# Antibody variants against a nuclear transport factor 2 family protein

A loop tryptophan, set among other aromatic side chains, marked the modelled binding site on this nuclear transport factor 2 family protein from Alphaproteobacteria. All structures and binding effects described here were computed, and only experiments could confirm them.

Target sequence: MSNTDPLPALTTLLRNSLGDLLDPADSFPEMCAEDVVFEAPYAPAGSNFLKGRTAVADYLPVVREHYDIQELVETALYRTTDPEVVILEFETRNSTGRKTGLPYDQRYINVIRVRNGKIVDYRDYWNPVVALSAVGGTDGMPDAVKGRTA

Starting antibody Fv: VH: QVQLQQSGPRLVRPSQTLSLTCAISGDSVSKNGRSWSWIRQSPSRGLEWLGETIYLFLWIDDYAVSVKSRITVNPDTSRNQFTLQLNSVTPEDTALYYCARRMSTGGRDGFAFDYWGQGTLVTVSS VL: QSALTQPASVSGSPGQSITISCTGTSSDIGKNNYVSWYQQHPDKAPKVLLYEVSKRPSGVSSRFSGSKSGNTASLTISGLQAEDQADYHCSSFVYGTPYVFGGGTKLTVL

Computed backbone of the complex, before any changes:
């Protein structure tokens, strides 16, 4: 049986950036507490939350289905006055929409609360136009919103 | 538990738009990571996947190449349903149409359909 | 894309075991573990029997088993029963491509 990590770039990024704050884990869901709250505040439609490790685990394979994220590179790490809370900036490298081949050049800010070696809150800020563009979902938007890439 | 109930017309004329609706009970169309598909079946083609809509904090659609220029799959969160629109139909589009949910298995997606609607036989003829 | 190849029909007697094949390419079967099987009774929607080659959803009898060798996936039904008489479909999923189904196999229980 293989140990399948649907998003290895995220696992590698978080191990490196959060270091000793996290217990050893082989995937992002394993890094999470069972009752984790994951939020995407700039999601344009539907529910903005995943509640519980199971919801996170169900979400990641579908991300892999639509986005070929090859690398995630830390651009900044901020320790806050709350020792449980870290702010992490990072961006994609060499990444594409899997079905379209279009670029996925996303920049993220994550506000992460870690307690007892597990992620208990994960707030995931990203640009929804960039995400839609990579899967071909911006047809009909003004040219100024679509940017310069194909 | 989870049930998918289809509705829509059973006879459509060539060149018109085929429209079907799939109402969901026991689950939510906007649950993150759930995929909602349309699949059709005919004697000549067997089962044929047409397309899906998925909510991943944003709505993502994916369509079979054979119908990509003519198909739209739309979620409706207020009614907890999703629809198929297939434009410019021909008699080759005559088939039994199913809506289906892709199963989730605790962090491993089996890429199989665990709940299906009852099927709608759509005939395209003048 | 290409359809998966299944025999048009198979038959067996109650109590016997039968195997239904599903042959594709290296990419859709050989190197791919996202292979599924469905049972379809007349006038009914398909019902998933197996996913990921050999895994059974809750509520599916252990009489149904799956395997893969080379570019061929197989569904085996042991201890055939009258209610097993149905059509059986295989399917595969590969990231970045549409789902592909086999042409179906009609199982007759004699």
């Amino acid at each position: 049986m293989s140990n399948t990590d649907p998003l290895p770039a995220l696992t590698t990024l978080l191990r490196n950036s959060l270091g000793d704050l996290l217990d050893p884990a082989d995937s992002f869901p394993e890094m999470c507490a069972e009752d984790v709250v994951f939020e995407a505040p700039y999601a344009p439609a539907g529910s903005n939350f995943l509640k519980g490790r199971t919801a996170v685990a169900d979400y990641l394979p579908v991300v892999r289905e639509h986005y070929d994220i090859q690398e995630l590179v830390e651009t900044a790490l901020y320790r806050t006055t709350d020792p449980e809370v870290v702010i992490l900036e990072f961006e994609t490298r060499n990444s594409t929409g899997r079905k379209t081949g279009l670029p996925y050049d996303q920049r993220y800010i994550n506000v992460i609360r870690v307690r007892n070696g597990k992620i208990v809150d994960y707030r995931d800020y990203w640009n929804p136009v960039v995400a839609l563009s990579a899967v071909g979902g911006t047809d009909g938007m003004p040219d100024a919103v679509k940017g310069r890439t194909a | 538990q989870v049930q998918l109930q289809q509705s829509g017309p059973r006879l459509v004329r060539p060149s018109q738009t085929l429209s079907l609706t799939c109402a969901i009970s026991g689950d939510s169309v906007s649950k993150n990571g759930r995929s909602w598909s349309w699949i059709r079946q005919s004697p000549s083609r067997g089962l044929e996947w047409l397309g899906e809509t998925i909510y991943l904090f944003l709505w993502i659609d994916d369509y079979a190449v054979s119908v990509k220029s003519r198909i739209t799959v739309n979620p409706d969160t207020s009614r907890n349903q999703f629809t198929l629109q297939l434009n410019s139909v021909t008699p080759e589009d005559t088939a039994l149409y199913y809506c289906a949910r892709r199963m989730s298995t605790g962090g491993r997606d089996g890429f199989a359909f665990d709940y299906w609607g009852q099927g709608t036989l759509v005939t395209v003829s003048s | 894309q290409s359809a998966l190849t299944q025999p048009a029909s198979v038959s067996g007697s109650p109590g016997q075991s039968i195997t239904i094949s599903c042959t594709g390419t290296s990419s859709d079967i050989g190197k791919n573990n996202y292979v599924s099987w469905y049972q379809q009774h007349p006038d009914k929607a398909p019902k998933v029997l197996l996913y990921e080659v050999s895994k059974r959803p809750s509520g599916v009898s252990s009489r149904f088993s799956g395997s893969k060798s080379g570019n061929t996936a197989s569904l085996t039904i042991s201890g055939l029963q009258a209610e097993d008489q149905a059509d059986y479909h295989c399917s595969s999923f590969v990231y970045g491509t549409p789902y592909v189904f086999g042409g179906g196999t009609k199982l007759t229980v004699l």

Residues were numbered sequentially along each chain, with no antibody scheme applied. Heavy-chain CDR-H2 reached the tryptophan, target W126, while both CDR3 loops met a target helix bearing E65. Each mutant was made from and compared with the template, the best design up to that point.

## Heavy-chain F57L

The F57L change in CDR-H2 was strongly disfavored by the calculation. The phenylalanine had nestled among target residues including F38, F49, L50, Y59 and W126, whereas the mutant could not be placed reliably. Leucine kept the hydrophobic character but probably lacked the reach and flat face that this aromatic pocket suited.

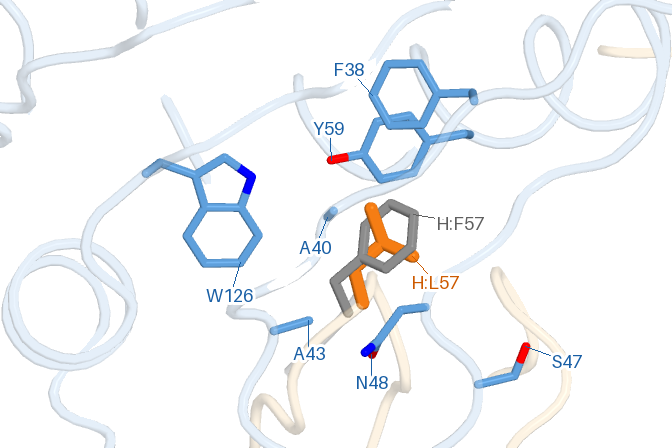
Heavy-chain F57L, with the old side chain in gray, the new one in orange and target residues including F38, Y59 and W126 in blue. Throughout, dashed lines are the polar contacts of just the one model drawn; a bond that most other predictions lack is treated as absent in the text.

## Heavy-chain R108Y

Predicted affinity fell sharply with R108Y in CDR-H3. The arginine had no persistent target partner in this template, and the mutant had no dependable binding mode, so contacts did not explain the loss. Removing positive charge near an acidic surface may have contributed.

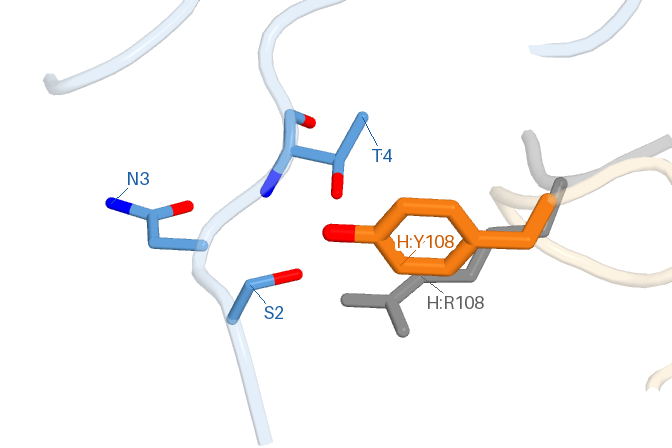
Heavy-chain R108Y, overlaid on the template's pose near target S2, N3 and T4.

## Heavy-chain G106E

G106E, also in CDR-H3, left predicted affinity about the same. Glycine had only grazed target A57 and D58, and glutamate brought a like charge close to D58. The position apparently had room for a side chain, but the change was not kept.

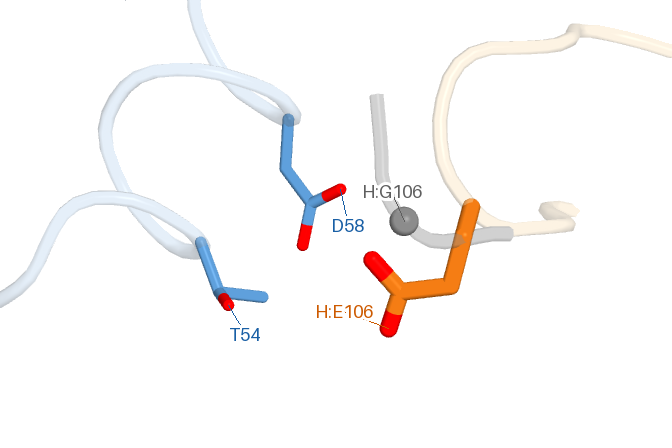
Heavy-chain G106E beside target T54 and D58.

## Heavy-chain S35L

The CDR-H1 mutant S35L was predicted to bind better and became the template. Serine had made no lasting contact, while leucine brushed target E65 and H66. Elsewhere, heavy-chain S104 gained contact with target V62 and a hydrogen bond to E65, and heavy-chain L56 reached target Y67, although heavy-chain F57 lost target F49. With so little direct contact, leucine may have helped by supporting the neighboring loops.

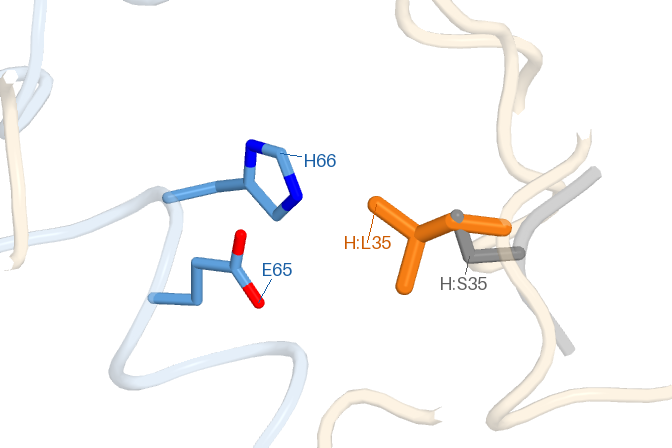
Heavy-chain S35L with target E65 and H66.

## Heavy-chain S104D

The calculation heavily disfavored S104D in CDR-H3. Serine had rested against target V62 and hydrogen-bonded to E65, and no convincing complex emerged with aspartate. A hydroxyl can donate a hydrogen bond to glutamate, whereas another carboxylate would be expected to repel it.

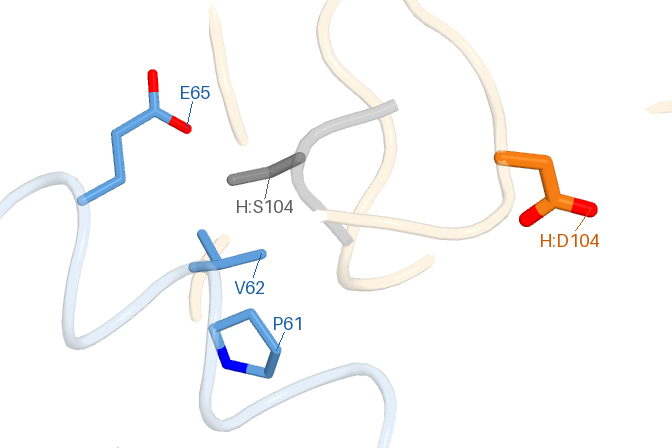
Heavy-chain S104D, superimposed on the template's pose with target P61, V62 and E65.

## Heavy-chain W59S

With W59S in CDR-H2, the antibody was predicted to bind far worse. Tryptophan had lain against target R148, and the mutant's position on the target was uncertain. Serine offered none of the broad ring surface that pairs well with arginine, and the missing bulk may also have loosened the loop.

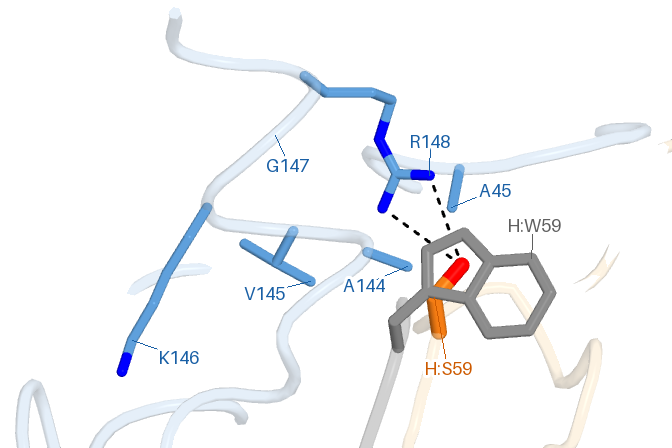
Heavy-chain W59S near target A45 and the stretch from A144 to R148.

## Heavy-chain I54Q

I54Q in CDR-H2 caused a large fall in predicted affinity. Isoleucine had fitted against target V62 and H66, but glutamine yielded no trustworthy arrangement. Its longer, flexible, amide-tipped side chain probably suited this spot less well than a compact branched one.

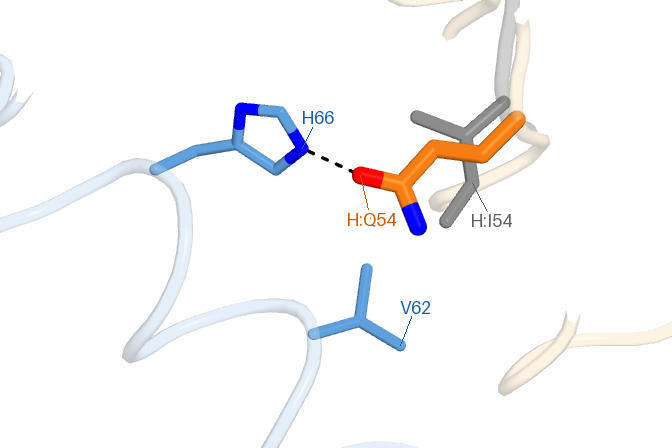
Heavy-chain I54Q alongside target V62 and H66.

## Heavy-chain L35D

The L35D mutant was predicted to bind much worse. Leucine's light touch on target E65 and H66 gave way to an unresolved binding mode. Aspartate would have put negative charge near E65 and removed the nonpolar bulk that seemed to give leucine its edge over serine.

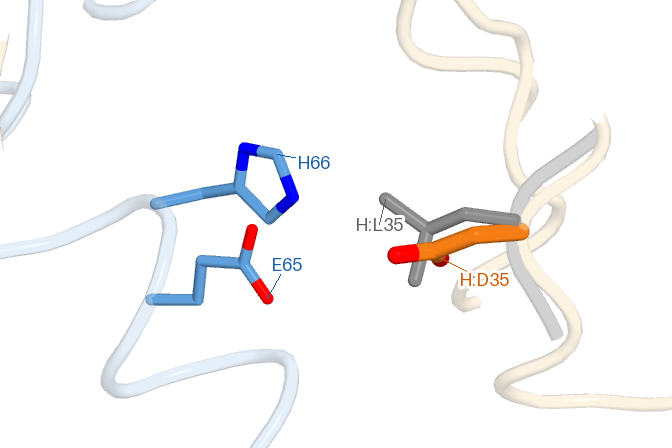
Heavy-chain L35D, laid onto the template's pose beside target E65 and H66.

## Heavy-chain Y55L

Predicted affinity rose with Y55L in CDR-H2, and the change was carried forward. Tyrosine had covered target A45, G46 and S47, hydrogen-bonding to the backbone of A45 and S47. Leucine retained only the packing against A45 and G46.

Around it, however, target A45 gained a backbone-to-backbone hydrogen bond with heavy-chain F57 and contact with heavy-chain W59. Heavy-chain R34 formed a salt bridge with target D58, while heavy-chain I54 lost target V62. The smaller side chain plausibly let CDR-H2 settle closer to the target loop, repaying the lost hydrogen bonds.

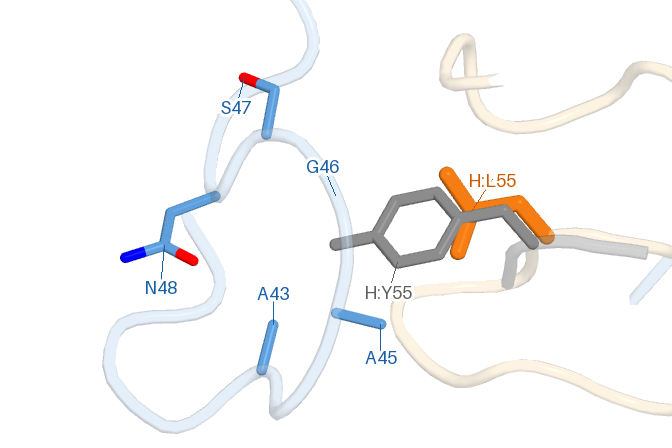
Heavy-chain Y55L with target A43, A45, G46, S47 and N48.

## Heavy-chain I60A

Shortening a CDR-H2 side chain through I60A was strongly disfavored by the calculation. Isoleucine had contacted target H66 and V135, and the alanine mutant found no well-defined placement. A methyl group was probably too small to fill the space between them.

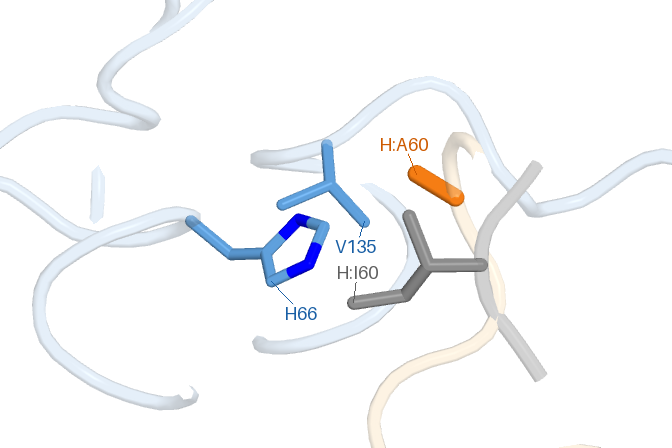
Heavy-chain I60A next to target H66 and V135.

## Heavy-chain T105S

The calculation was essentially indifferent to T105S in CDR-H3, so the template kept threonine. Its contact with target D58 disappeared with serine, while heavy-chain L58 picked up target A131. Either the threonine methyl mattered little or the two effects offset each other.

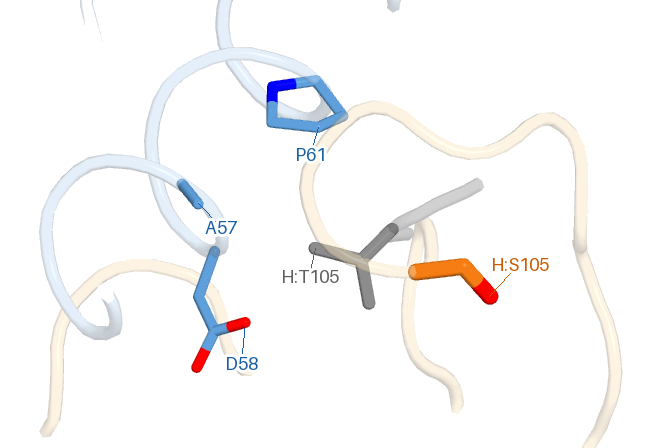
Heavy-chain T105S near target A57, D58 and P61.

## Heavy-chain E52R

The charge reversal E52R in CDR-H2 lowered predicted affinity steeply. Glutamate had sat near the like charge of target E65. Arginine made a salt bridge with E65 and a hydrogen bond to H66, but approached the target's positive K99.

Heavy-chain I54 also regained target V62, heavy-chain S104 hydrogen-bonded to the backbone of target D58, and light-chain Y95 lost target R98. These mostly attractive gains did not account for the result. Repulsion from K99 or the cost of accommodating arginine may have outweighed them.

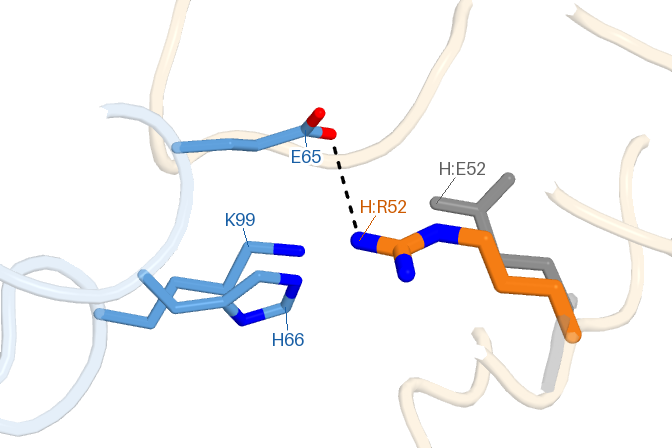
Heavy-chain E52R among target E65, H66 and K99.

## Heavy-chain F111S

F111S in CDR-H3 was predicted to bind worse. Both side chains made only marginal contact with target E65, leaving the decline unexplained at the interface. The ring may instead have braced the antibody's own loops.

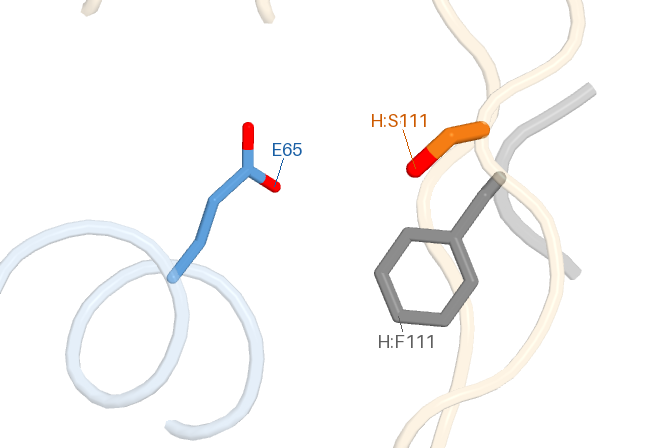
Heavy-chain F111S and target E65.

## Heavy-chain S104L

Predicted affinity dropped far below the template's with S104L. Serine had tucked against target P61 and V62 while hydrogen-bonding to E65, but leucine merely skimmed D58 and V62. Heavy-chain R34 lost its salt bridge to target D58, and light-chain Y95 lost target R98. Together with S104D, this suggested a need for a small, neutral hydrogen-bond donor.

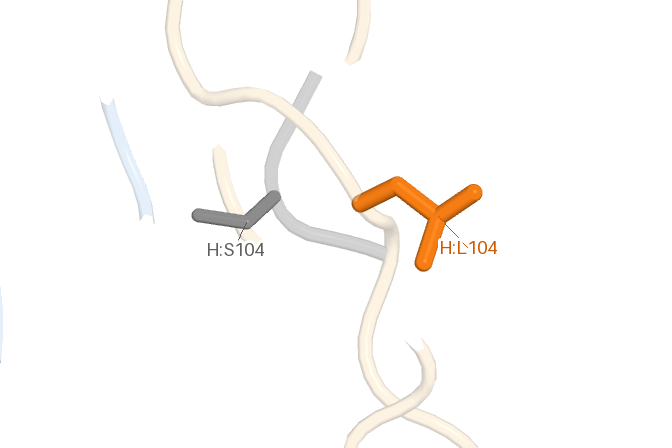
Heavy-chain S104L, with the template laid onto the mutant's pose and no target residue close enough to draw.

## Heavy-chain R102E

The calculation disfavored R102E in CDR-H3 by a wide margin. Arginine had formed a salt bridge with target E65, and the mutant gave no reliable complex. Reversing the charge presumably turned that attraction into repulsion.

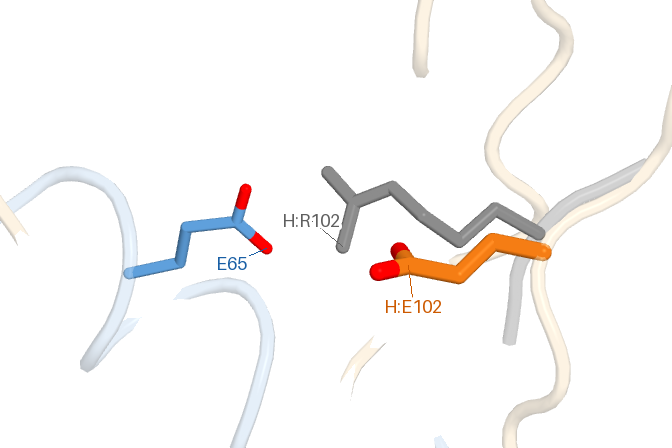
Heavy-chain R102E, overlaid on the template's pose near target E65.

## Heavy-chain G106P

G106P was favored by the calculation and entered the template. Glycine by then had no consistent target contact, whereas proline leaned on target P61, and heavy-chain I54 gained contact with target H66. Unlike the glutamate tried earlier, proline supplied a compact nonpolar surface, and it may also have stiffened CDR-H3 in a useful shape.

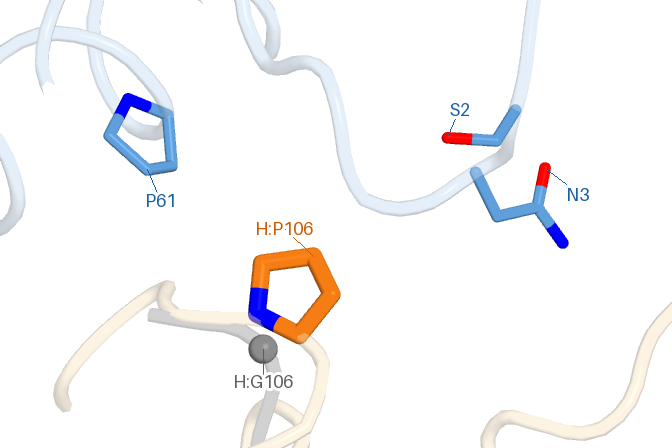
Heavy-chain G106P with target S2, N3 and P61.

## Heavy-chain I54T

The I54T mutant was predicted to bind better, and the change was kept. Isoleucine had contacted target H66 in this template. Threonine met V62 instead, and heavy-chain F57 recovered target F49. Since glutamine had fared so poorly, polarity alone was an unlikely cause. Threonine preserved isoleucine's branching near the backbone in a smaller volume, perhaps easing the loop's fit.

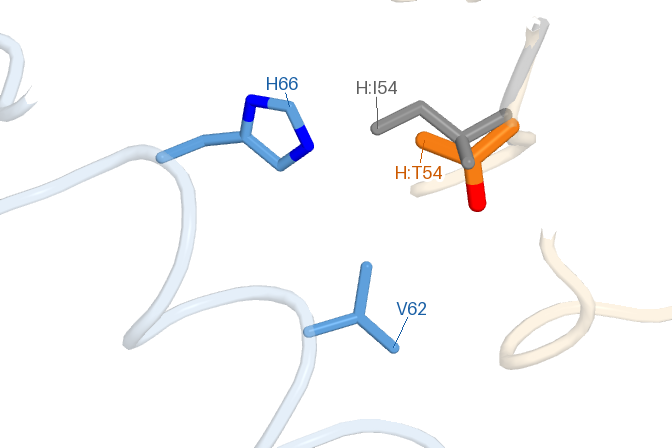
Heavy-chain I54T beside target V62 and H66.

## Heavy-chain S35L, I54T, Y55L and G106P together

The best design overall carried these four changes and was predicted to bind far better than the start, with a confidently modelled interface.

Final sequence: VH: QVQLQQSGPRLVRPSQTLSLTCAISGDSVSKNGRLWSWIRQSPSRGLEWLGETTLLFLWIDDYAVSVKSRITVNPDTSRNQFTLQLNSVTPEDTALYYCARRMSTPGRDGFAFDYWGQGTLVTVSS VL: QSALTQPASVSGSPGQSITISCTGTSSDIGKNNYVSWYQQHPDKAPKVLLYEVSKRPSGVSSRFSGSKSGNTASLTISGLQAEDQADYHCSSFVYGTPYVFGGGTKLTVL

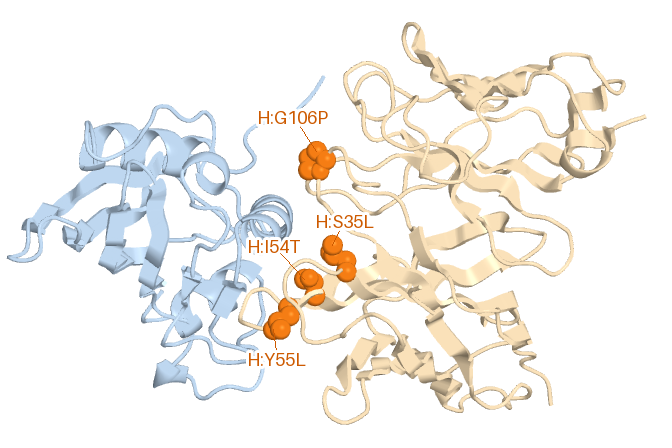
The whole final complex, with the target in pale blue, the antibody in pale orange and side chains that differ from the start as orange spheres.

The predictions favored a hydrophobic CDR-H2 anchored by an aromatic ring, with heavy-chain F57 in the pocket formed by target F38, F49, Y59 and W126. Around it, heavy-chain L56 met target V62 and V63, heavy-chain L58 met target W126 and L132, and bulk was preferred at heavy-chain W59 and I60. Elsewhere on that chain, the calculation preferred a small branched residue at 54, leucine at 35 and 55, and proline at 106 against target P61.

Along the acidic helix, the favored design offered positive charges and a small hydrogen-bond donor. Target E65 paired with heavy-chain R102 and S104 and was flanked by light-chain F93 and Y95. Target D58 formed salt bridges with heavy-chain R34 and R108, while heavy-chain D62 paired with target K99 nearby.

On the heavy chain, the predictions argued against acids at 35, 102 or 104, leucine at 104, glutamine at 54, tyrosine at 108, and smaller side chains at 57, 59, 60 or 111. They also disfavored arginine at 52, where a new salt bridge to target E65 came with a close approach to target K99.